The target is alkylmercury lyase.

Target sequence: MSFELRTTPGCPNSSPALELFHAALRAEGLDPGLVTVLELTSEAEAAALQFHGSPSFISDGRDLFPSAAGTGLSCRVYPTGSGLSGLPSLESLRTGVRGPGAAA

Starting nanobody, numbered sequentially rather than by an antibody scheme: EVQLVESGGGLVQPGGSLTLSCAASGSVSSIIAMAWYRQAPGKKRELVAGITRDGSTKYMDSVKGRFTISRDNAKNSVYLQMNSLRAEDTAVYYCAAFARLGTLREYWGQGTLVTVSS

Predicted structure:
Amino acid sequence: MSFELRTTPGCPNSSPALELFHAALRAEGLDPGLVTVLELTSEAEAAALQFHGSPSFISDGRDLFPSAAGTGLSCRVYPTGSGLSGLPSLESLRTGVRGPGAAA
Amino acid sequence: EVQLVESGGGLVQPGGSLTLSCAASGSVSSIIAMAWYRQAPGKKRELVAGITRDGSTKYMDSVKGRFTISRDNAKNSVYLQMNSLRAEDTAVYYCAAFARLGTLREYWGQGTLVTVSS
């Protein structure tokens, strides 16, 4: 089981995203130390890793919030109950780190 | 460090097939994705197909159904099977590897020319 936070240099949401990932893992009884940060710096990297913008939350190589948007180094938006945000809700991230099979 | 060796390019008729190969050596356990890119004269380099360590694949829209990327982990190699080739597929094809060696690093092959022409 591995978790990654994928970001770009200078993204203002990188630190809040890491804090949110840690909070979601703690709330699910998982070690926040399981998160590593991977910083992407080129469009080639974004394309090959299917990176749809910063930040992205990855579990075992798979994006927890699949997107039909193009790949790129831009900032990403997440739908929340209060509209579009640079971060997902804590509850949606907790659901993602639990995994669909475990939540069944 | 990662080194990449490409092979398999050449001249082919429209409708024909080619298989490109890319062998990786060096710090191969650090590779998290490999991909084929192409660059035609006067155009930007673009992703053709990619495959991640866990086997997920991605294709550009214009090649879906015609090209297949695959991986042989025992040989640390990726292959691009190109079928139903068209003139617009003419380009230099580059193998790329993306490795976690502290930071994310990218490695590129020298490129192999594919020409689709009568």

All structures and binding outcomes here are computed predictions, and none has been measured in an assay.

## Mutant 1: Ile32 to Asn

The edit is Ile32 to Asn in the binder's CDR1, where the isoleucine rests against target Leu49. Predicted binding is weaker, so the starting design remains the running best. The mutant cannot be placed reliably on the target. A polar amide is probably a poor partner for the hydrophobic leucine.

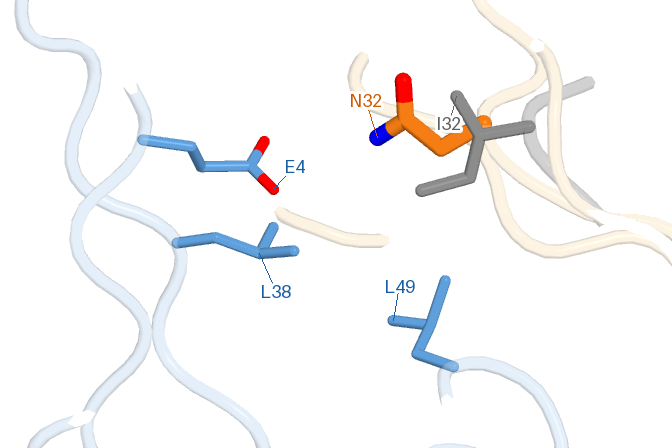
Ile32 to Asn, with the old side chain in gray, the new one in orange, and target Glu4, Leu38 and Leu49 in blue. The close-ups each come from a single predicted structure, whose polar contacts are dashed; the text follows the consensus of the predictions, so the two can differ.

## Mutant 2: Asp54 to Ile

In CDR2, Asp54 to Ile replaces a residue that only grazes target Asp60 and Gly61. Predicted binding is stronger, and this becomes the running best. Ile54 packs against target Gly61, while binder Ser56 gains a hydrogen bond to target Gln50. The gain may come both from better packing and from removing a negative charge beside the target's aspartate.

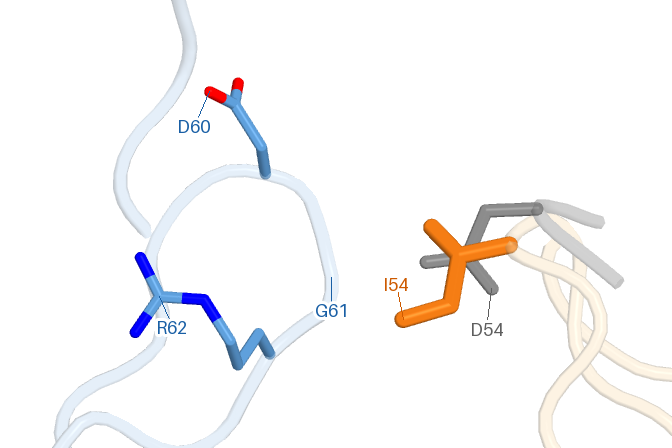
Asp54 to Ile beside target Asp60, Gly61 and Arg62.

## Mutant 3: Ile54 to Thr

Ile54 to Thr changes the binder residue now lying against target Gly61. The result is much weaker predicted binding, and Ile54 stays. No dependable pose emerges. Threonine branches like isoleucine but is smaller and more polar, so it likely offers the target loop too little hydrophobic surface.

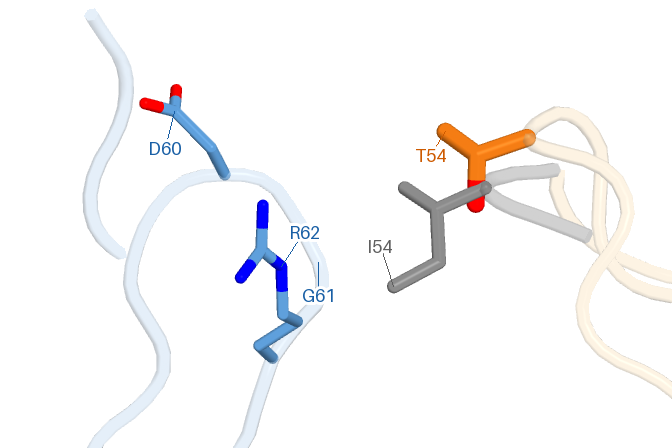
Ile54 to Thr, with target Asp60, Gly61 and Arg62.

## Mutant 4: Lys58 to Gly

Lys58 to Gly removes a CDR2 side chain that leans on target Gln50. Predicted binding weakens sharply, so Lys58 is kept. The binder's placement becomes uncertain. Glycine cannot supply the packing of lysine's long chain, and its flexibility may also loosen the backbone.

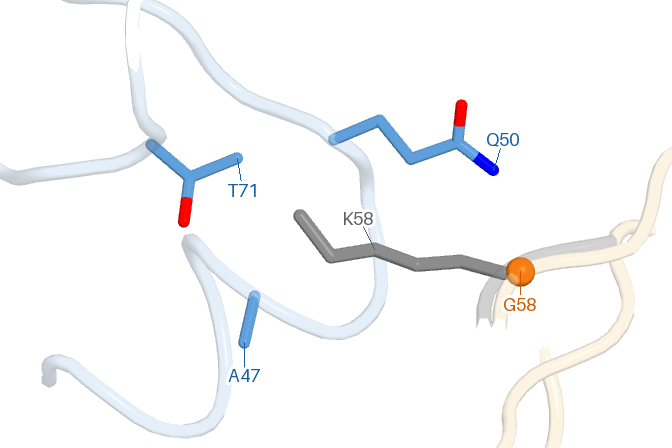
Lys58 to Gly laid onto the earlier design's pose, with target Ala47, Gln50 and Thr71.

## Mutant 5: Leu104 to Ile

Leu104 to Ile alters a CDR3 residue that, in the running best, nestles among target Leu38, Leu40, Glu45 and Leu49. Predicted binding is much weaker, and the edit is dropped. Ile104 loses target Leu49 but keeps the other contacts. Branching closer to the backbone appears to spoil the fit, even at equal size.

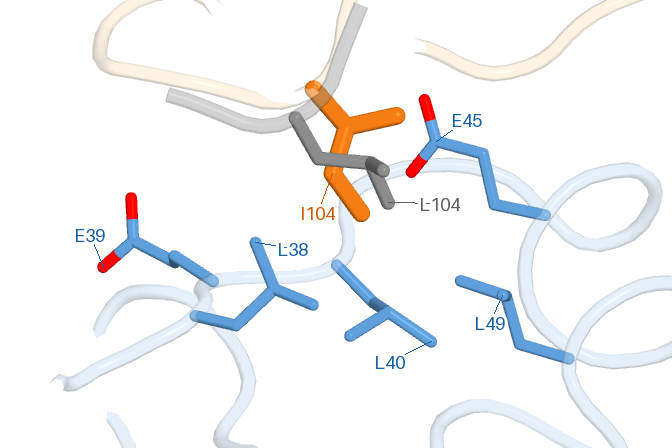
Leu104 to Ile among target Leu38, Glu39, Leu40, Glu45 and Leu49.

## Mutant 6: Leu104 to Thr

Leu104 to Thr replaces the same binder leucine in its largely hydrophobic patch. Here too predicted binding is far weaker, leaving the running best unchanged. The pose is too uncertain to assign contacts. A short, polar side chain probably covers the target's leucines poorly.

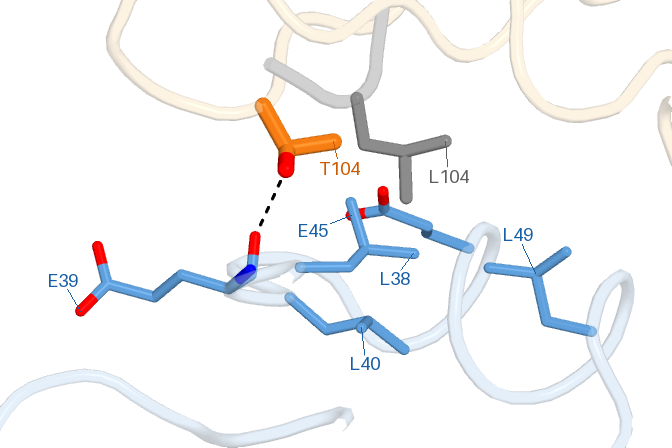
Leu104 to Thr, with target Leu38, Glu39, Leu40, Glu45 and Leu49.

## Mutant 7: Ser56 to Asp

Ser56 to Asp changes the CDR2 residue that hydrogen bonds to target Gln50. With much stronger predicted binding, the mutant takes over as the running best. Asp56 trades that bond for a salt bridge with target Arg62, and this pairing of opposite charges is the likely source of the gain.

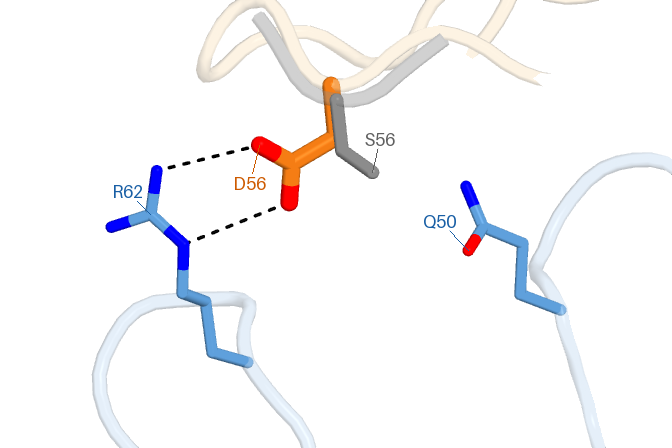
Ser56 to Asp near target Gln50 and Arg62.

## Mutant 8: Glu106 to His

In CDR3, Glu106 to His replaces a glutamate that hydrogen bonds to target Ser42 and packs against target Glu45 despite their like charges. Predicted binding comes out far weaker, so Glu106 stays. His106 packs against Glu45 and hydrogen bonds to it, but the Ser42 bond is gone. That bond may be worth more than relief from the repulsion.

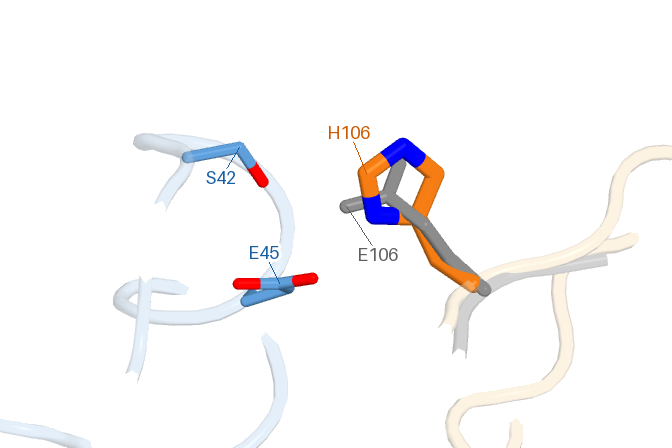
Glu106 to His beside target Ser42 and Glu45.

## Mutant 9: Ile54 to Arg

Ile54 to Arg edits a binder residue that now touches both Gly61 and Arg62 of the target. The mutant is predicted to bind much more weakly and is set aside. It has no reliable bound arrangement. Although arginine could in principle pair with target Asp60, its length and its positive charge near Arg62 probably count against it.

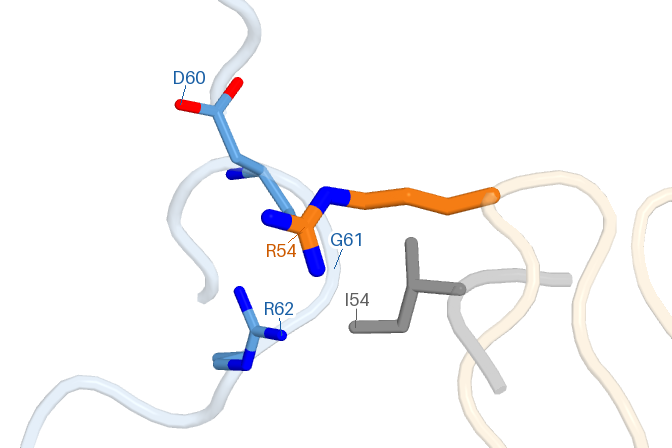
Ile54 to Arg, with target Asp60, Gly61 and Arg62.

## Mutant 10: Arg100 to Ala

Arg100 to Ala shortens a CDR3 side chain. The arginine forms a salt bridge with target Glu4 in the starting design, but in the running best it hydrogen bonds to the backbone of target Val37 and lies against Leu38. Predicted binding is weaker, and Arg100 is retained. Ala100 hardly reaches target Leu38, and binder Leu104 loses its contact there too, suggesting a looser hold on this strand.

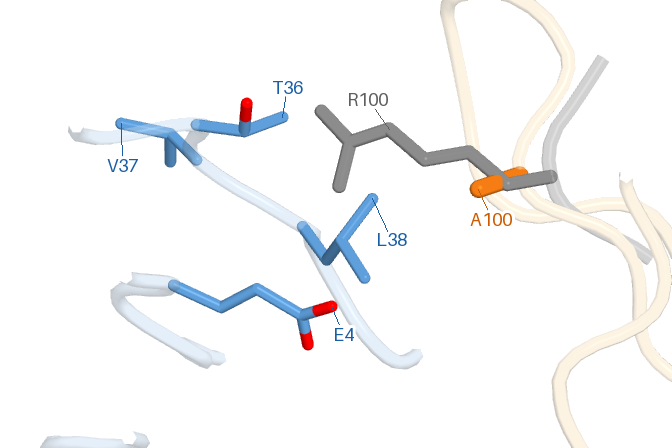
Arg100 to Ala near target Glu4, Thr36, Val37 and Leu38.

## Mutant 11: Leu104 to Asn

Leu104 to Asn puts an amide where the binder contacts target Leu38, Leu40, Glu45 and Leu49. Much weaker predicted binding follows, so the leucine remains. Asn104 makes no consistent contact, and binder Glu106 stops packing against target Glu45. Binder Arg105 instead touches target Leu38, hydrogen bonds to the Glu39 backbone and forms a salt bridge with Glu45. These additions apparently cannot replace the leucine's hydrophobic packing.

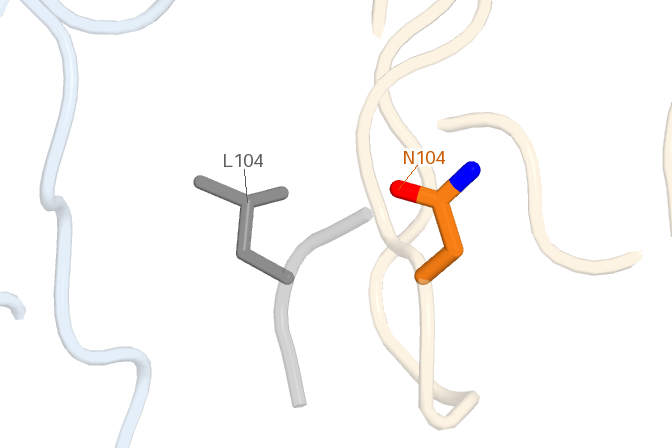
Leu104 to Asn, with the old binder laid onto the new pose.

## Mutant 12: Ile32 to Leu

Ile32 to Leu reshapes the CDR1 side chain that meets target Leu49. Predicted binding strengthens, and the edit joins the running best. Leu32 keeps that contact, and neighboring binder Ala33 now packs against target Ala48. The different branching may let CDR1 settle closer to the target helix.

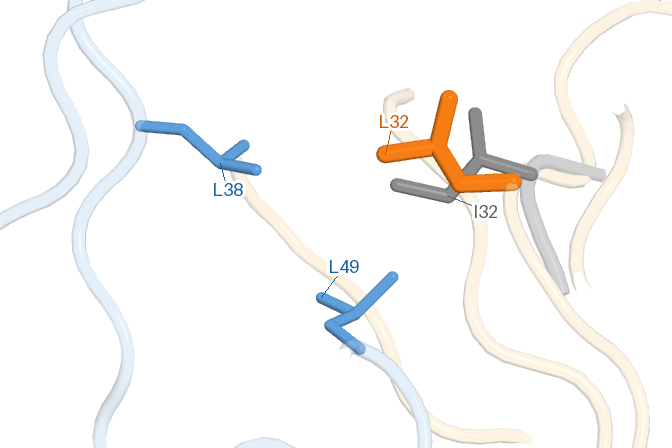
Ile32 to Leu beside target Leu38 and Leu49.

## Mutant 13: Thr103 to Arg

Thr103 to Arg changes a CDR3 residue with no lasting target contact. Predicted binding is essentially unchanged, and Thr103 stays. Arg103 finds no steady partner either, which may explain the tolerance. Binder Arg100 loses its hydrogen bond to the target Val37 backbone at little apparent cost.

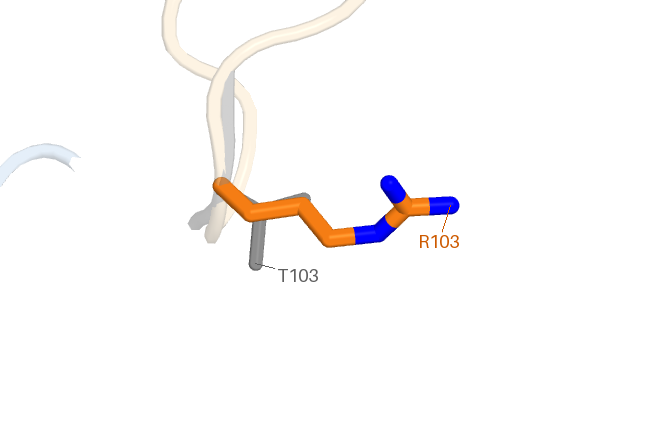
Thr103 to Arg on the binder.

## Mutant 14: Ala35 to Glu

In CDR1, Ala35 to Glu replaces a small residue that just brushes target Ala48. Predicted binding is far weaker, and the edit is discarded. The complex cannot be modelled with confidence. There is probably too little room beside the helix for a larger, charged side chain.

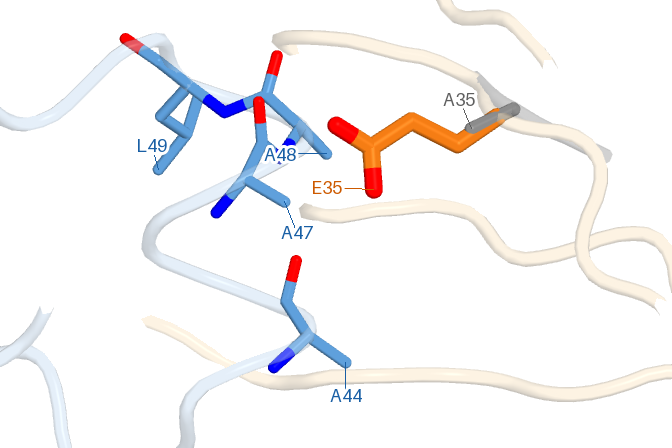
Ala35 to Glu laid onto the earlier design's pose, with target Ala44, Ala47, Ala48 and Leu49.

## Mutant 15: Leu104 to Ile

Leu104 to Ile is now made in a binder carrying Asp56 and Leu32, where Leu104 still touches target Leu38, Leu40, Glu45 and Leu49. Predicted binding is weaker than for the running best, which stands. Ile104 again misses Leu49, supporting the inference that shape matters here alongside hydrophobicity.

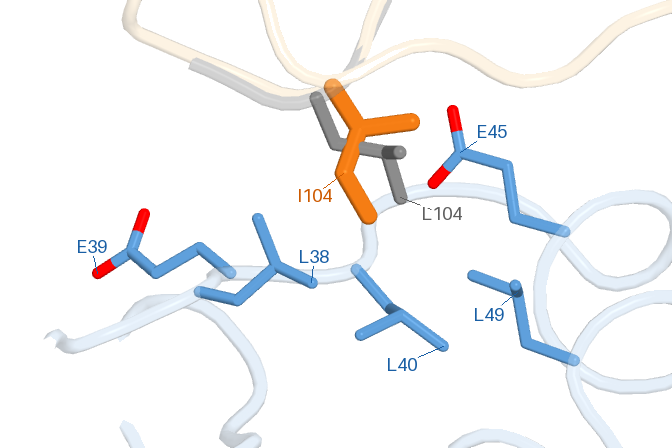
Leu104 to Ile, with target Leu38, Glu39, Leu40, Glu45 and Leu49.

## Mutant 16: Arg100 to Ala

With Leu32 in place, Arg100 to Ala again removes the binder side chain that bonds to the target Val37 backbone and rests on Leu38. This time predicted binding is about the same, and the running best keeps Arg100. Ala100 packs against target Leu38, although binder Leu104 again loses that contact. The alanine's closer packing may be why the edit costs less than in mutant 10.

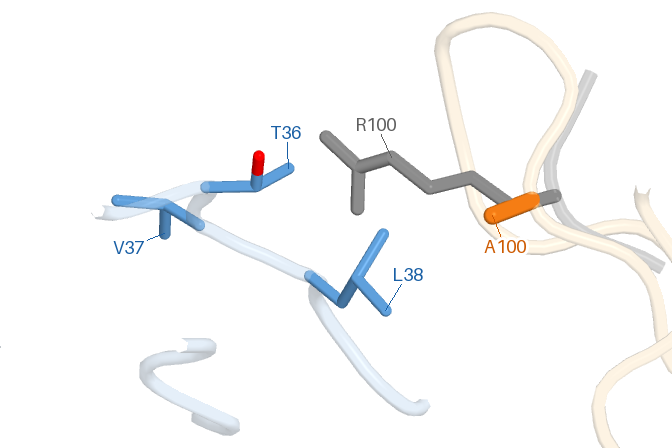
Arg100 to Ala near target Thr36, Val37 and Leu38.

## The resulting design

The overall best is mutant 12, which combines Asp54 to Ile, Ser56 to Asp and Ile32 to Leu. Its predicted binding is much stronger than that of the starting design, and its interface is modelled with confidence.

Final sequence: EVQLVESGGGLVQPGGSLTLSCAASGSVSSILAMAWYRQAPGKKRELVAGITRIGDTKYMDSVKGRFTISRDNAKNSVYLQMNSLRAEDTAVYYCAAFARLGTLREYWGQGTLVTVSS

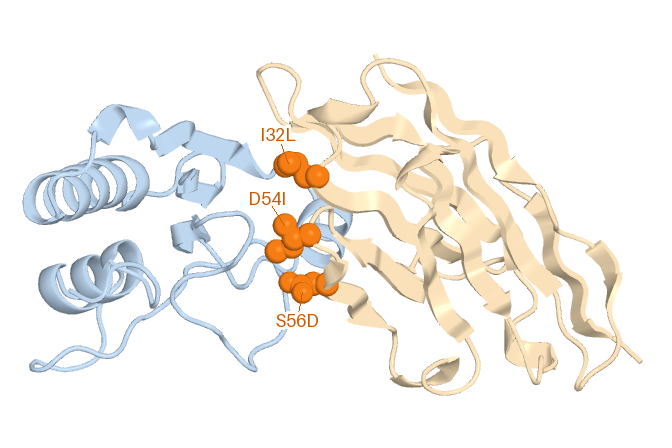
The whole final complex, with the target in pale blue, the binder in pale orange and the side chains that differ from the start as orange spheres.

The predictions favor well-fitted hydrophobic side chains against the target helix around Ala44 to Leu49 and the neighboring strand. Leucine is preferred at binder position 104 over isoleucine, threonine and asparagine, and at position 32 over isoleucine and asparagine. Binder Ala33, Tyr37, Leu47, Phe98 and Trp108 also line the helix, though no mutant tests them.

Against the target's loops, the favored binder residues are a hydrophobic isoleucine at 54 beside Gly61, an acidic aspartate at 56 for Arg62, a long lysine at 58 against Gln50, and a glutamate at 106 that hydrogen bonds to Ser42. Binder position 103 tolerates arginine, and the value of Arg100 depends on the surrounding design.

For predicted binding, the binder changes to avoid are polar residues at 32 or 104, polar or charged ones at 54, glycine at 58, a large charged side chain at 35, and histidine at 106, even though it removes a like-charge pair.